Mutations in a nanobody designed against a Hexamita inflata LSM protein

The target is an LSM domain-containing protein from Hexamita inflata, possibly one domain of it, and the binder is a 113-residue nanobody. All structures and changes in binding come from computer prediction, not laboratory measurement.

Target sequence: MKLLSFLQGLKNQRVKIELKSHYVIEGTVSNVDAYMNVFLLNATIFNNGNELQKVDTIAIRGSTIADVQFSDDFNVDLYLSKAYSKEQAKQK

Starting binder sequence: DVQLVESGGGLVQPGGSLRLSCAASESIFGDTLMAWYRQGPGEQRELVAVISDEGITFYADSVKGRFTISRDNAKNMVYLLMSNLRPEDTAVYYCNRDGDGPWGQGTQVTVSS

Predicted complex (target, then binder):
């Protein structure tokens, strides 16, 4: 499965995104576009464990992401199953 | 077909550490996500961690800060370093590339005093 498809499956999930710069941004994924921009709603920005600010929306470029913490109720198996089935149908 | 073999499980005390390994029978790791899953007694299989071919990592909330996923594409290996283990981490751990079957036998991790 491609990284873009996995990120798009996080839509509507509350996540914590750690950037390569070590900033952490916690928010709800509203969209992931074709350029791997991750859009968060109701986001809080942290540096060194300290809250810097809260914003209603923020866009994060995928290339700046180091890791992502997703909620335990994220149903990745269902999403991957759909993506795999669609890819197989396209090839046949 | 490619086979994935999990190893490194065992019995540990709470607060302990284990490193799980996932070996592939062929070189398959290039452009794929690799993941660790676990299934506890009477539970559904759940995603634990994912790593992209570019090294971007994803973690379930319950394991973030305690588990580290890594990969070695040259050796066809994926690892899961588990620290500060808790009884609720007790499960059979599986690695998988697509999140879909077939699944290997997995490796049992038991955290008990």
């Amino acid at each position: 499965m491609k990284l873009l498809s996995f990120l798009q499956g996080l839509k509507n999930q509350r996540v914590k995104i750690e950037l390569k710069s070590h900033y952490v941004i916690e928010g709800t994924v509203s969209n992931v576009d074709a350029y791997m921009n991750v859009f968060l709603l109701n986001a809080t920005i942290f540096n060194n464990g300290n809250e810097l600010q809260k914003v209603d929306t923020i866009a994060i470029r995928g290339s700046t992401i180091a890791d992502v913490q997703f909620s335990d109720d994220f149903n990745v198996d269902l999403y991957l199953s759909k993506a795999y089935s669609k890819e197989q149908a396209k090839q046949k | 077909d490619v086979q994935l073999v999990e190893s490194g499980g065992g019995l540990v005390q709470p607060g302990g550490s284990l490193r799980l390994s996932c070996a592939a029978s062929e070189s398959i790791f290039g452009d794929t996500l690799m993941a660790w899953y676990r299934q506890g007694p009477g539970e559904q299989r759940e995603l634990v961690a994912v790593i992209s071919d570019e090294g971007i990592t994803f973690y379930a909330d319950s394991v973030k800060g305690r588990f580290t996923i890594s990969r070695d594409n040259a050796k066809n290996m994926v690892y899961l370093l588990m620290s500060n283990l808790r009884p609720e981490d007790t499960a059979v751990y599986y690695c998988n590339r697509d999140g879909d079957g077939p699944w290997g036998q997995g490796t049992q991790v038991t955290v008990s005093s």

Residues are numbered sequentially along each chain, without an antibody scheme. The target site combines an N-terminal helix (Lys2, Leu3, Phe6, Leu7, Leu10), a strand from Ala66 to Phe70, and nearby residues including Met1, Asp72 and Val76. The binder's CDR2 pairs with the strand through backbone hydrogen bonds, while its side chains and those of CDR1 and the framework meet the helix. Mutations are always in the binder, and each mutant is built on and compared with the template, the best design so far.

The first mutant combines Val50→Ala and Thr57→Val in CDR2. Val50 rests on target Phe6, and Thr57 makes backbone hydrogen bonds to target Ala66 and Val68. Predicted affinity falls sharply, and the template stays. No reliable binding geometry emerges. Alanine may cover Phe6 too poorly, or valine may miss threonine's hydroxyl.

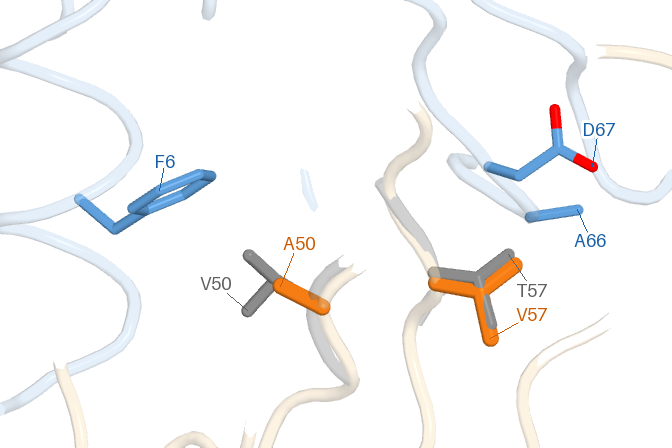
Thr57→Val and Val50→Ala, overlaid on the template's pose near target Phe6, Ala66 and Asp67, with old side chains gray, new ones orange and target residues blue. In every panel, a dashed line is a polar contact in that particular model; the description keeps to bonds found in a majority of the models.

Ile56→Thr is paired with Asp100→Thr in CDR3. Ile56 lightly brushes target Leu3, Gly62, Ile65 and Ala66, while Asp100 grazes target Tyr84. Modelled engagement wanes greatly, and both are discarded. The binder cannot be placed with confidence, perhaps because a polar group suits the mostly nonpolar surroundings of position 56 poorly.

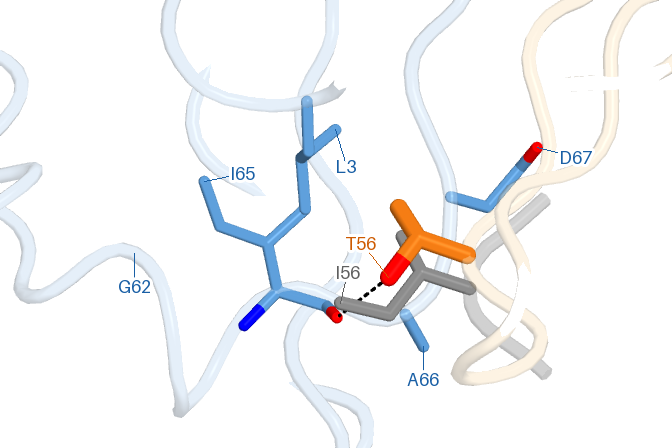
Ile56→Thr beside target Leu3, Gly62, Ile65 and Ala66.

Asp31→Tyr alters a CDR1 residue that just reaches target Met1, and Ile56→Leu moves the branch point of the side chain near target Ile65. Incorporating them is predicted to reduce affinity severely, so neither is kept. The pose is unresolved. Leucine preserves hydrophobicity, which suggests that shape matters at 56 or that tyrosine is too bulky at 31.

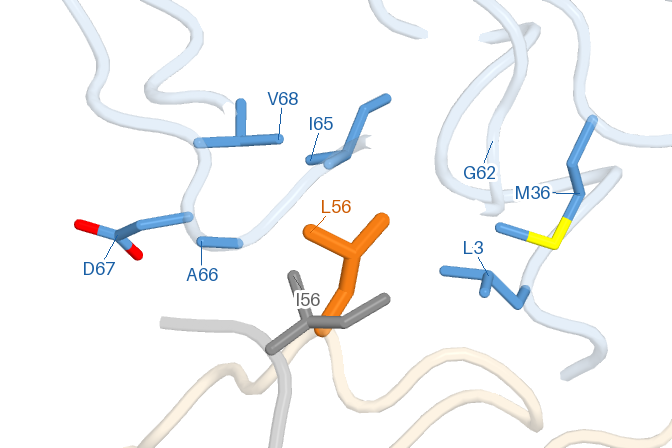
Ile56→Leu among target Leu3, Met36, Ile65 and Ala66.

The next mutant carries Leu33→Ile, Val50→Met and Tyr59→Met. Leu33 in CDR1 lies against target Met1, Lys2, Leu3 and Phe6, Val50 against Phe6, and Tyr59 pairs its backbone with target Val68 and Phe70. The computed hold loosens, and the template stands. Ile33 retains only Phe6, Met50 reaches both Phe6 and target Leu80, and Met59 preserves the pairing. Binder Leu47 leaves Phe6, while binder Thr57 gains a hydrogen bond to target Asp67 and binder Asp98 meets target Met1. Poorer coverage of the helix probably outweighs these gains.

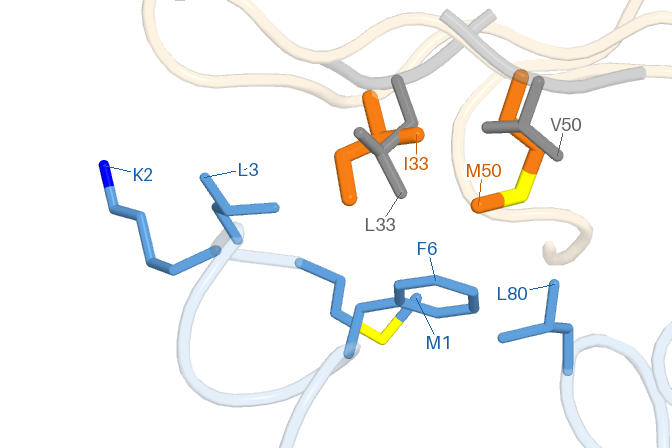
Leu33→Ile and Val50→Met with target Met1, Lys2, Leu3, Phe6 and Leu80.

Ile56→Asn accompanies Phe58→Leu. Ile56 makes only glancing contacts, whereas Phe58 nestles among target Leu3, Phe6, Leu7, Val68 and Phe70. Predicted recognition deteriorates greatly, and the mutant is dropped. No dependable pose remains. Both mutations remove nonpolar surface where the target's helix meets its strand, a plausible cause.

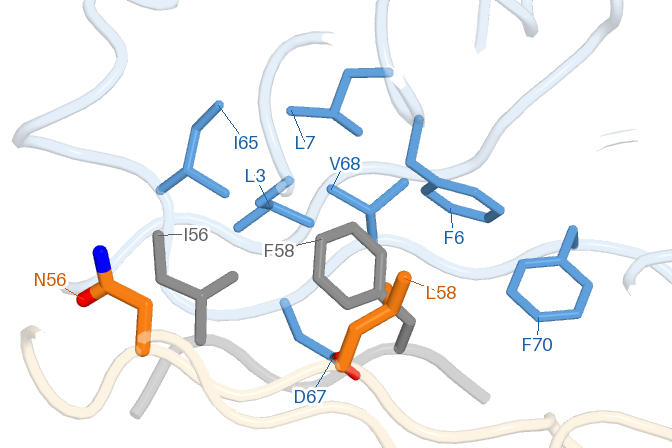
Phe58→Leu and Ile56→Asn near target Leu3, Phe6, Leu7, Val68 and Phe70.

Ile56→Val, Thr57→Phe and Tyr59→Trp change the residue by target Ile65 and two that pair with the target strand. The prediction points to a large loss in affinity, leaving the template in place. The binder's position is uncertain. Two larger rings and a shortened neighbor may disturb the pairing, but their effects cannot be separated.

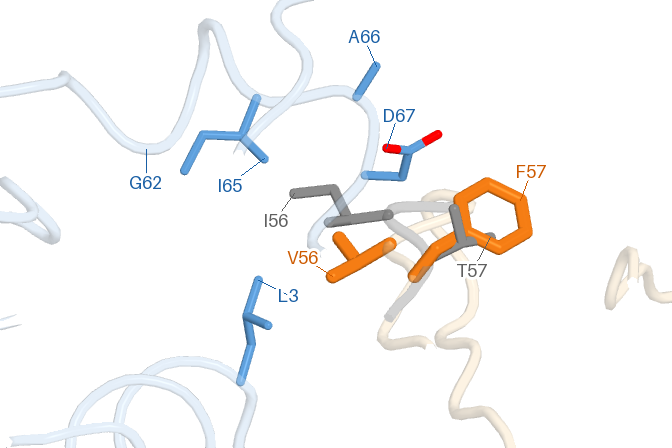
Ile56→Val and Thr57→Phe, overlaid on the template's pose by target Leu3, Ile65, Ala66 and Asp67.

Val50→Ile enlarges the side chain on target Phe6, and Ile56→Gln makes the one near target Leu3 and Ile65 polar. Together they lower predicted affinity sharply and are not retained. There is no trustworthy pose to inspect. Every mutant so far that replaces Ile56 behaves this way, hinting that it matters more than its light contacts imply.

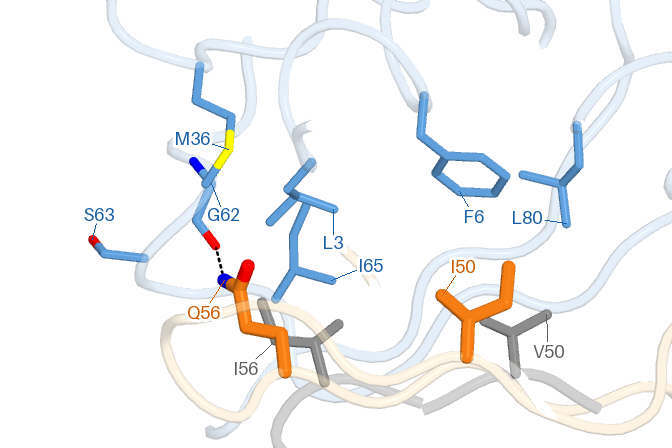
Ile56→Gln and Val50→Ile with target Leu3, Phe6, Met36 and Ile65.

Asp31→Ala, Gly55→Leu and Tyr59→Trp come next. Asp31 grazes target Met1, Gly55 grazes target Ala66, and Tyr59 pairs with the target strand. Modelled engagement persists essentially unchanged, so the template is kept. Ala31 has no steady contact, Leu55 still only brushes Ala66, and Trp59 maintains the pairing while leaning on target Asp67. Binder Asp98 gains target Lys2, and binder Leu33 loses Met1. Position 59 probably accepts a larger ring because its main contribution is through the backbone.

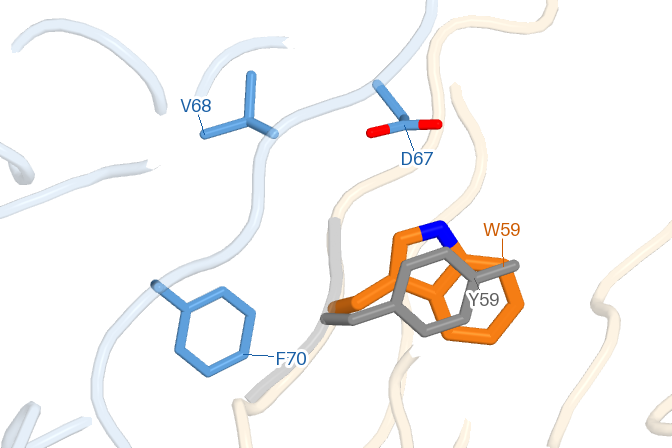
Tyr59→Trp alongside target Asp67, Val68 and Phe70.

Gly55→Ile adds a branched side chain near target Ala66, and Phe58→Tyr adds a hydroxyl to the ring lying between target Phe6 and Phe70. Incorporating them is expected to reduce affinity greatly, and both are set aside. The complex is poorly defined. Burying a hydroxyl among nonpolar residues is a likely cost, although isoleucine may also strain the turn at 55.

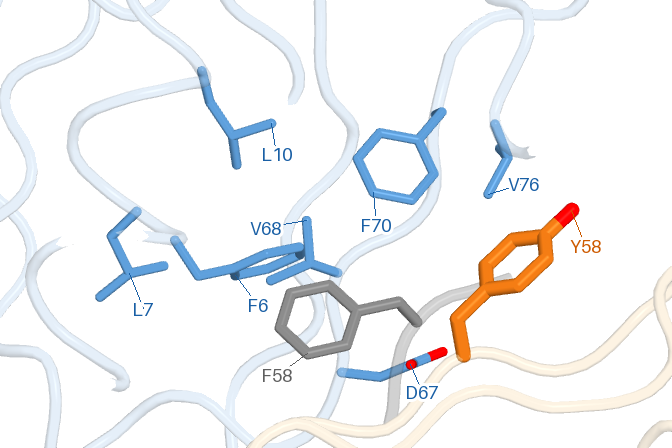
Phe58→Tyr among target Phe6, Leu7, Leu10, Val68 and Phe70.

Val50→Ile and Phe58→Ile alter two residues that share target Phe6. The predicted hold loosens drastically, and the template stays. No convincing pose is found. Isoleucine is hydrophobic, but its branched shape probably cannot fill the space occupied by a flat ring at 58.

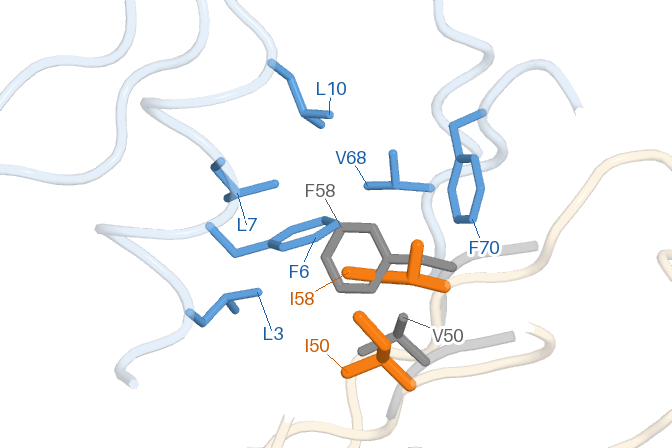
Phe58→Ile and Val50→Ile with target Leu3, Phe6, Leu7, Val68 and Phe70.

Val50→Tyr and Phe58→Trp enlarge the same two neighbors of target Phe6, while Glu54→Ala trims a residue that skims target Leu3. Computed recognition deteriorates severely, and none is adopted. The binder again lacks a settled position, possibly because two larger aromatics overcrowd the space around Phe6.

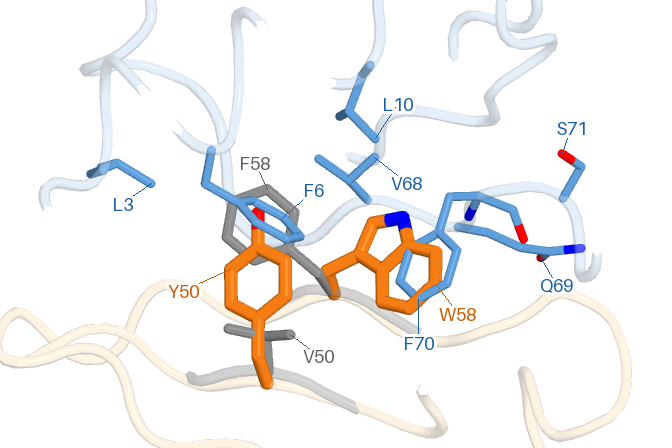
Phe58→Trp and Val50→Tyr, overlaid on the template's pose near target Leu3, Phe6, Val68 and Phe70.

Thr32→Asp, Glu54→Asp and Thr57→Lys are tested together. Thr32 has no steady target contact, Glu54 skims target Leu3, and Thr57 pairs with target Ala66 and Val68. The prediction indicates a gain in affinity, and this mutant becomes the template. Asp32 brushes target Lys2, Asp54 loses contact, Lys57 preserves the backbone bonds, and binder Leu33 leaves target Met1. Charge complementarity with target Lys2 and Asp67 may help, but no new salt bridge appears and no single mutation can be credited.

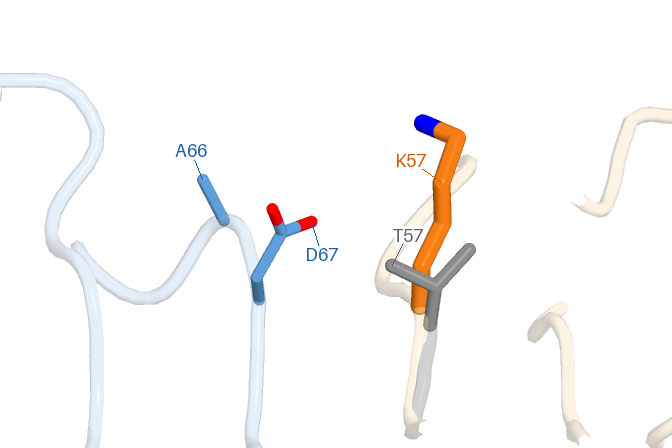
Thr57→Lys beside target Ala66 and Asp67.

Ser52→Leu replaces a small CDR2 residue touching target Leu3, and Gly99→Ile replaces a CDR3 residue without steady contact. They lower predicted affinity sharply, so the template is unchanged. The pose becomes unreliable. Leucine may crowd Leu3, or isoleucine, which branches next to the backbone, may distort CDR3.

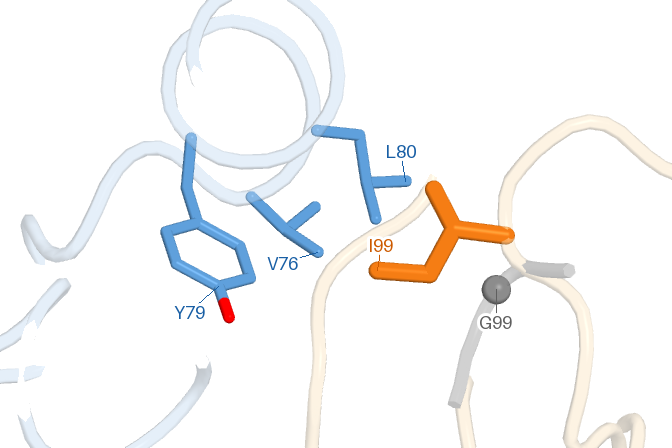
Gly99→Ile, overlaid on the template's pose near target Val76, Tyr79 and Leu80.

Phe29→Ser in CDR1 and Gly99→Ser in CDR3 change residues that have no steady contact with the target. Modelled engagement intensifies, and both enter the template. Neither serine makes a lasting contact, although binder Leu33 regains target Met1. The contacts explain little here, and the effect may lie in loop conformation.

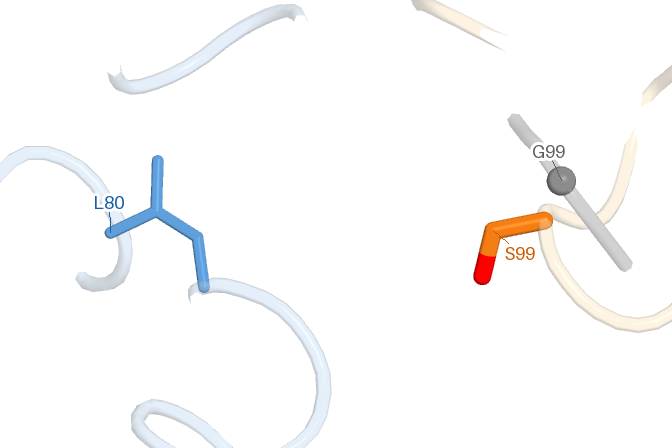
Gly99→Ser with target Leu80.

Leu33→Val shortens the side chain spanning target Met1, Lys2, Leu3 and Phe6, and Val50→Arg puts a charge beside Phe6. Incorporating them is predicted to reduce affinity greatly, and neither is carried forward. No credible pose results, consistent with lost helix coverage and the cost of burying arginine.

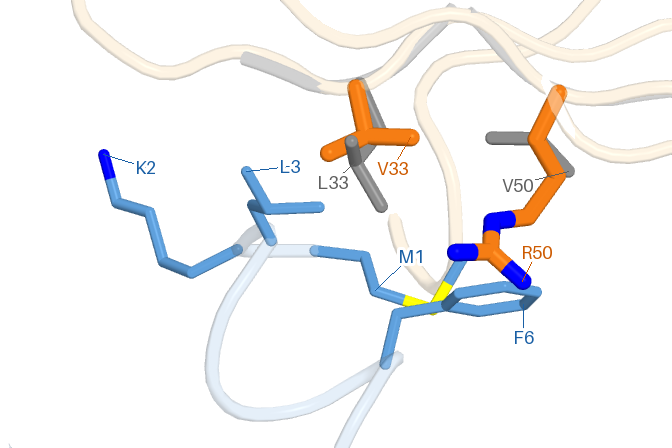
Leu33→Val and Val50→Arg, overlaid on the template's pose by target Met1, Lys2, Leu3 and Phe6.

Asp32→Thr restores the original residue where aspartate now grazes target Met1, and Ser99→Leu enlarges a side chain with no steady contact. The computed hold tightens, making this the new template. Thr32 makes no steady contact, but Leu99 settles on target Phe6. Binder Asp31 now touches target Met1 and hydrogen-bonds to the backbone of target Lys2, and binder Asp98 lies against Lys2. Binder Leu33 loses Met1, and binder Leu47 loses a backbone hydrogen bond to target Asn75. Fuller burial of Phe6 is a plausible cause. Leucine branches farther from the backbone than the isoleucine tried earlier, though neither was tested alone.

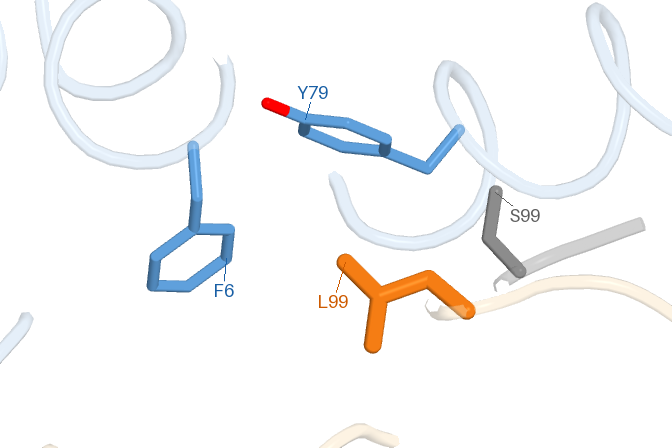
Ser99→Leu with target Phe6 and Tyr79.

Leu33→Glu and Asp98→Gln follow. Leu33 covers target Lys2, Leu3 and Phe6, and Asp98 forms a salt bridge with Lys2. Predicted recognition deteriorates greatly, and the template stands. Glu33 touches target Met1, Lys2 and Leu3 and hydrogen-bonds to the Leu3 backbone, but leaves Phe6. Gln98 only grazes Met1, which binder Leu99 also reaches. Binder Asp31 loses its Met1 packing and its bond to Lys2, and binder Phe58 loses target Leu10. The new hydrogen bond probably cannot repay the lost salt bridge and nonpolar packing.

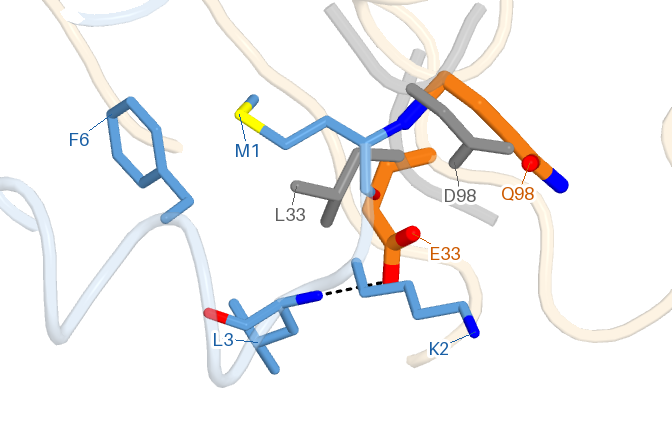
Leu33→Glu and Asp98→Gln with target Met1, Lys2, Leu3 and Phe6.

Asp31→Glu lengthens the residue bonded to the backbone of target Met1 and Lys2, and Phe58→Leu shrinks the one touching target Leu3, Phe6, Leu7, Leu10, Val68 and Phe70. The prediction indicates a loss in affinity, and neither is kept. Glu31 merely rests on Lys2, and Leu58 retains only Phe6, Val68 and Phe70. Binder Ile56 packs against Leu3, but binder Asp98 loses Lys2 and its salt bridge. Glutamate seems too long for the backbone bonds, and leucine too small to span the hydrophobic patch.

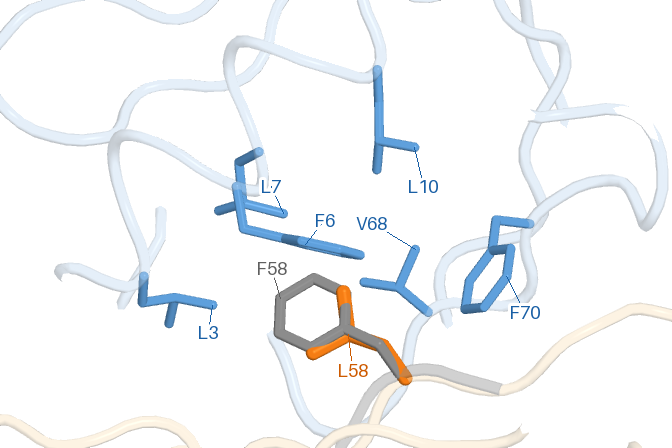
Phe58→Leu among target Leu3, Phe6, Leu7, Leu10, Val68 and Phe70.

The best design overall is the template obtained with Asp32→Thr and Ser99→Leu. It differs from the start by Phe29→Ser, Glu54→Asp, Thr57→Lys and Gly99→Leu. Its interface is confidently modelled, and its predicted binding is far better than that of the start.

Final binder sequence: DVQLVESGGGLVQPGGSLRLSCAASESISGDTLMAWYRQGPGEQRELVAVISDDGIKFYADSVKGRFTISRDNAKNMVYLLMSNLRPEDTAVYYCNRDLDGPWGQGTQVTVSS

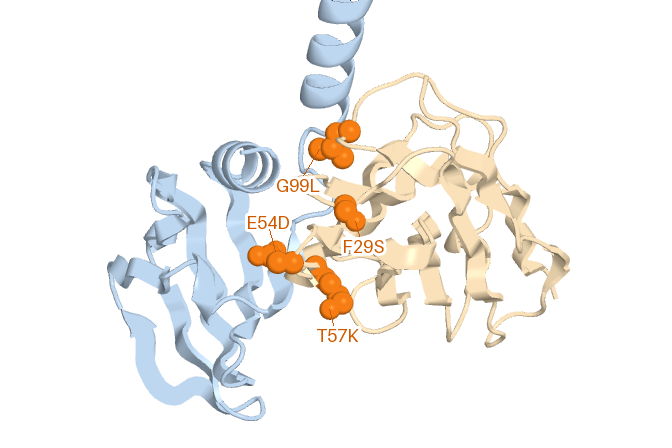
The final complex, with the target pale blue, the binder pale orange and side chains that differ from the start as orange spheres.

The predictions favor a binder that surrounds target Phe6 with closely fitted nonpolar side chains: Leu33, Leu47, Val50, Phe58 and Leu99. Phe58 bridges the target's helix and strand, and smaller, larger and hydroxylated replacements all appear only in poorer mutants. The same holds for every replacement of binder Leu33, Val50 and Ile56, although each came with other mutations.

Along the target strand, the models favor intact backbone pairing from binder positions 57, 59 and 61, with lysine accepted at 57 and tyrosine or tryptophan at 59. The binder framework, never varied here, adds a salt bridge from Lys64 to target Asp67, hydrogen bonds from Asp61 and Ser62 to target Gln69 and Asp72, and packing of Tyr37 on target Val76. At the target's N-terminus, the predictions favor short acidic side chains, with binder Asp31 bonding to the backbone and Asp98 pairing with target Lys2. They weigh against charges or extra aromatic bulk beside target Phe6, and against trading nonpolar coverage of the helix for an isolated hydrogen bond.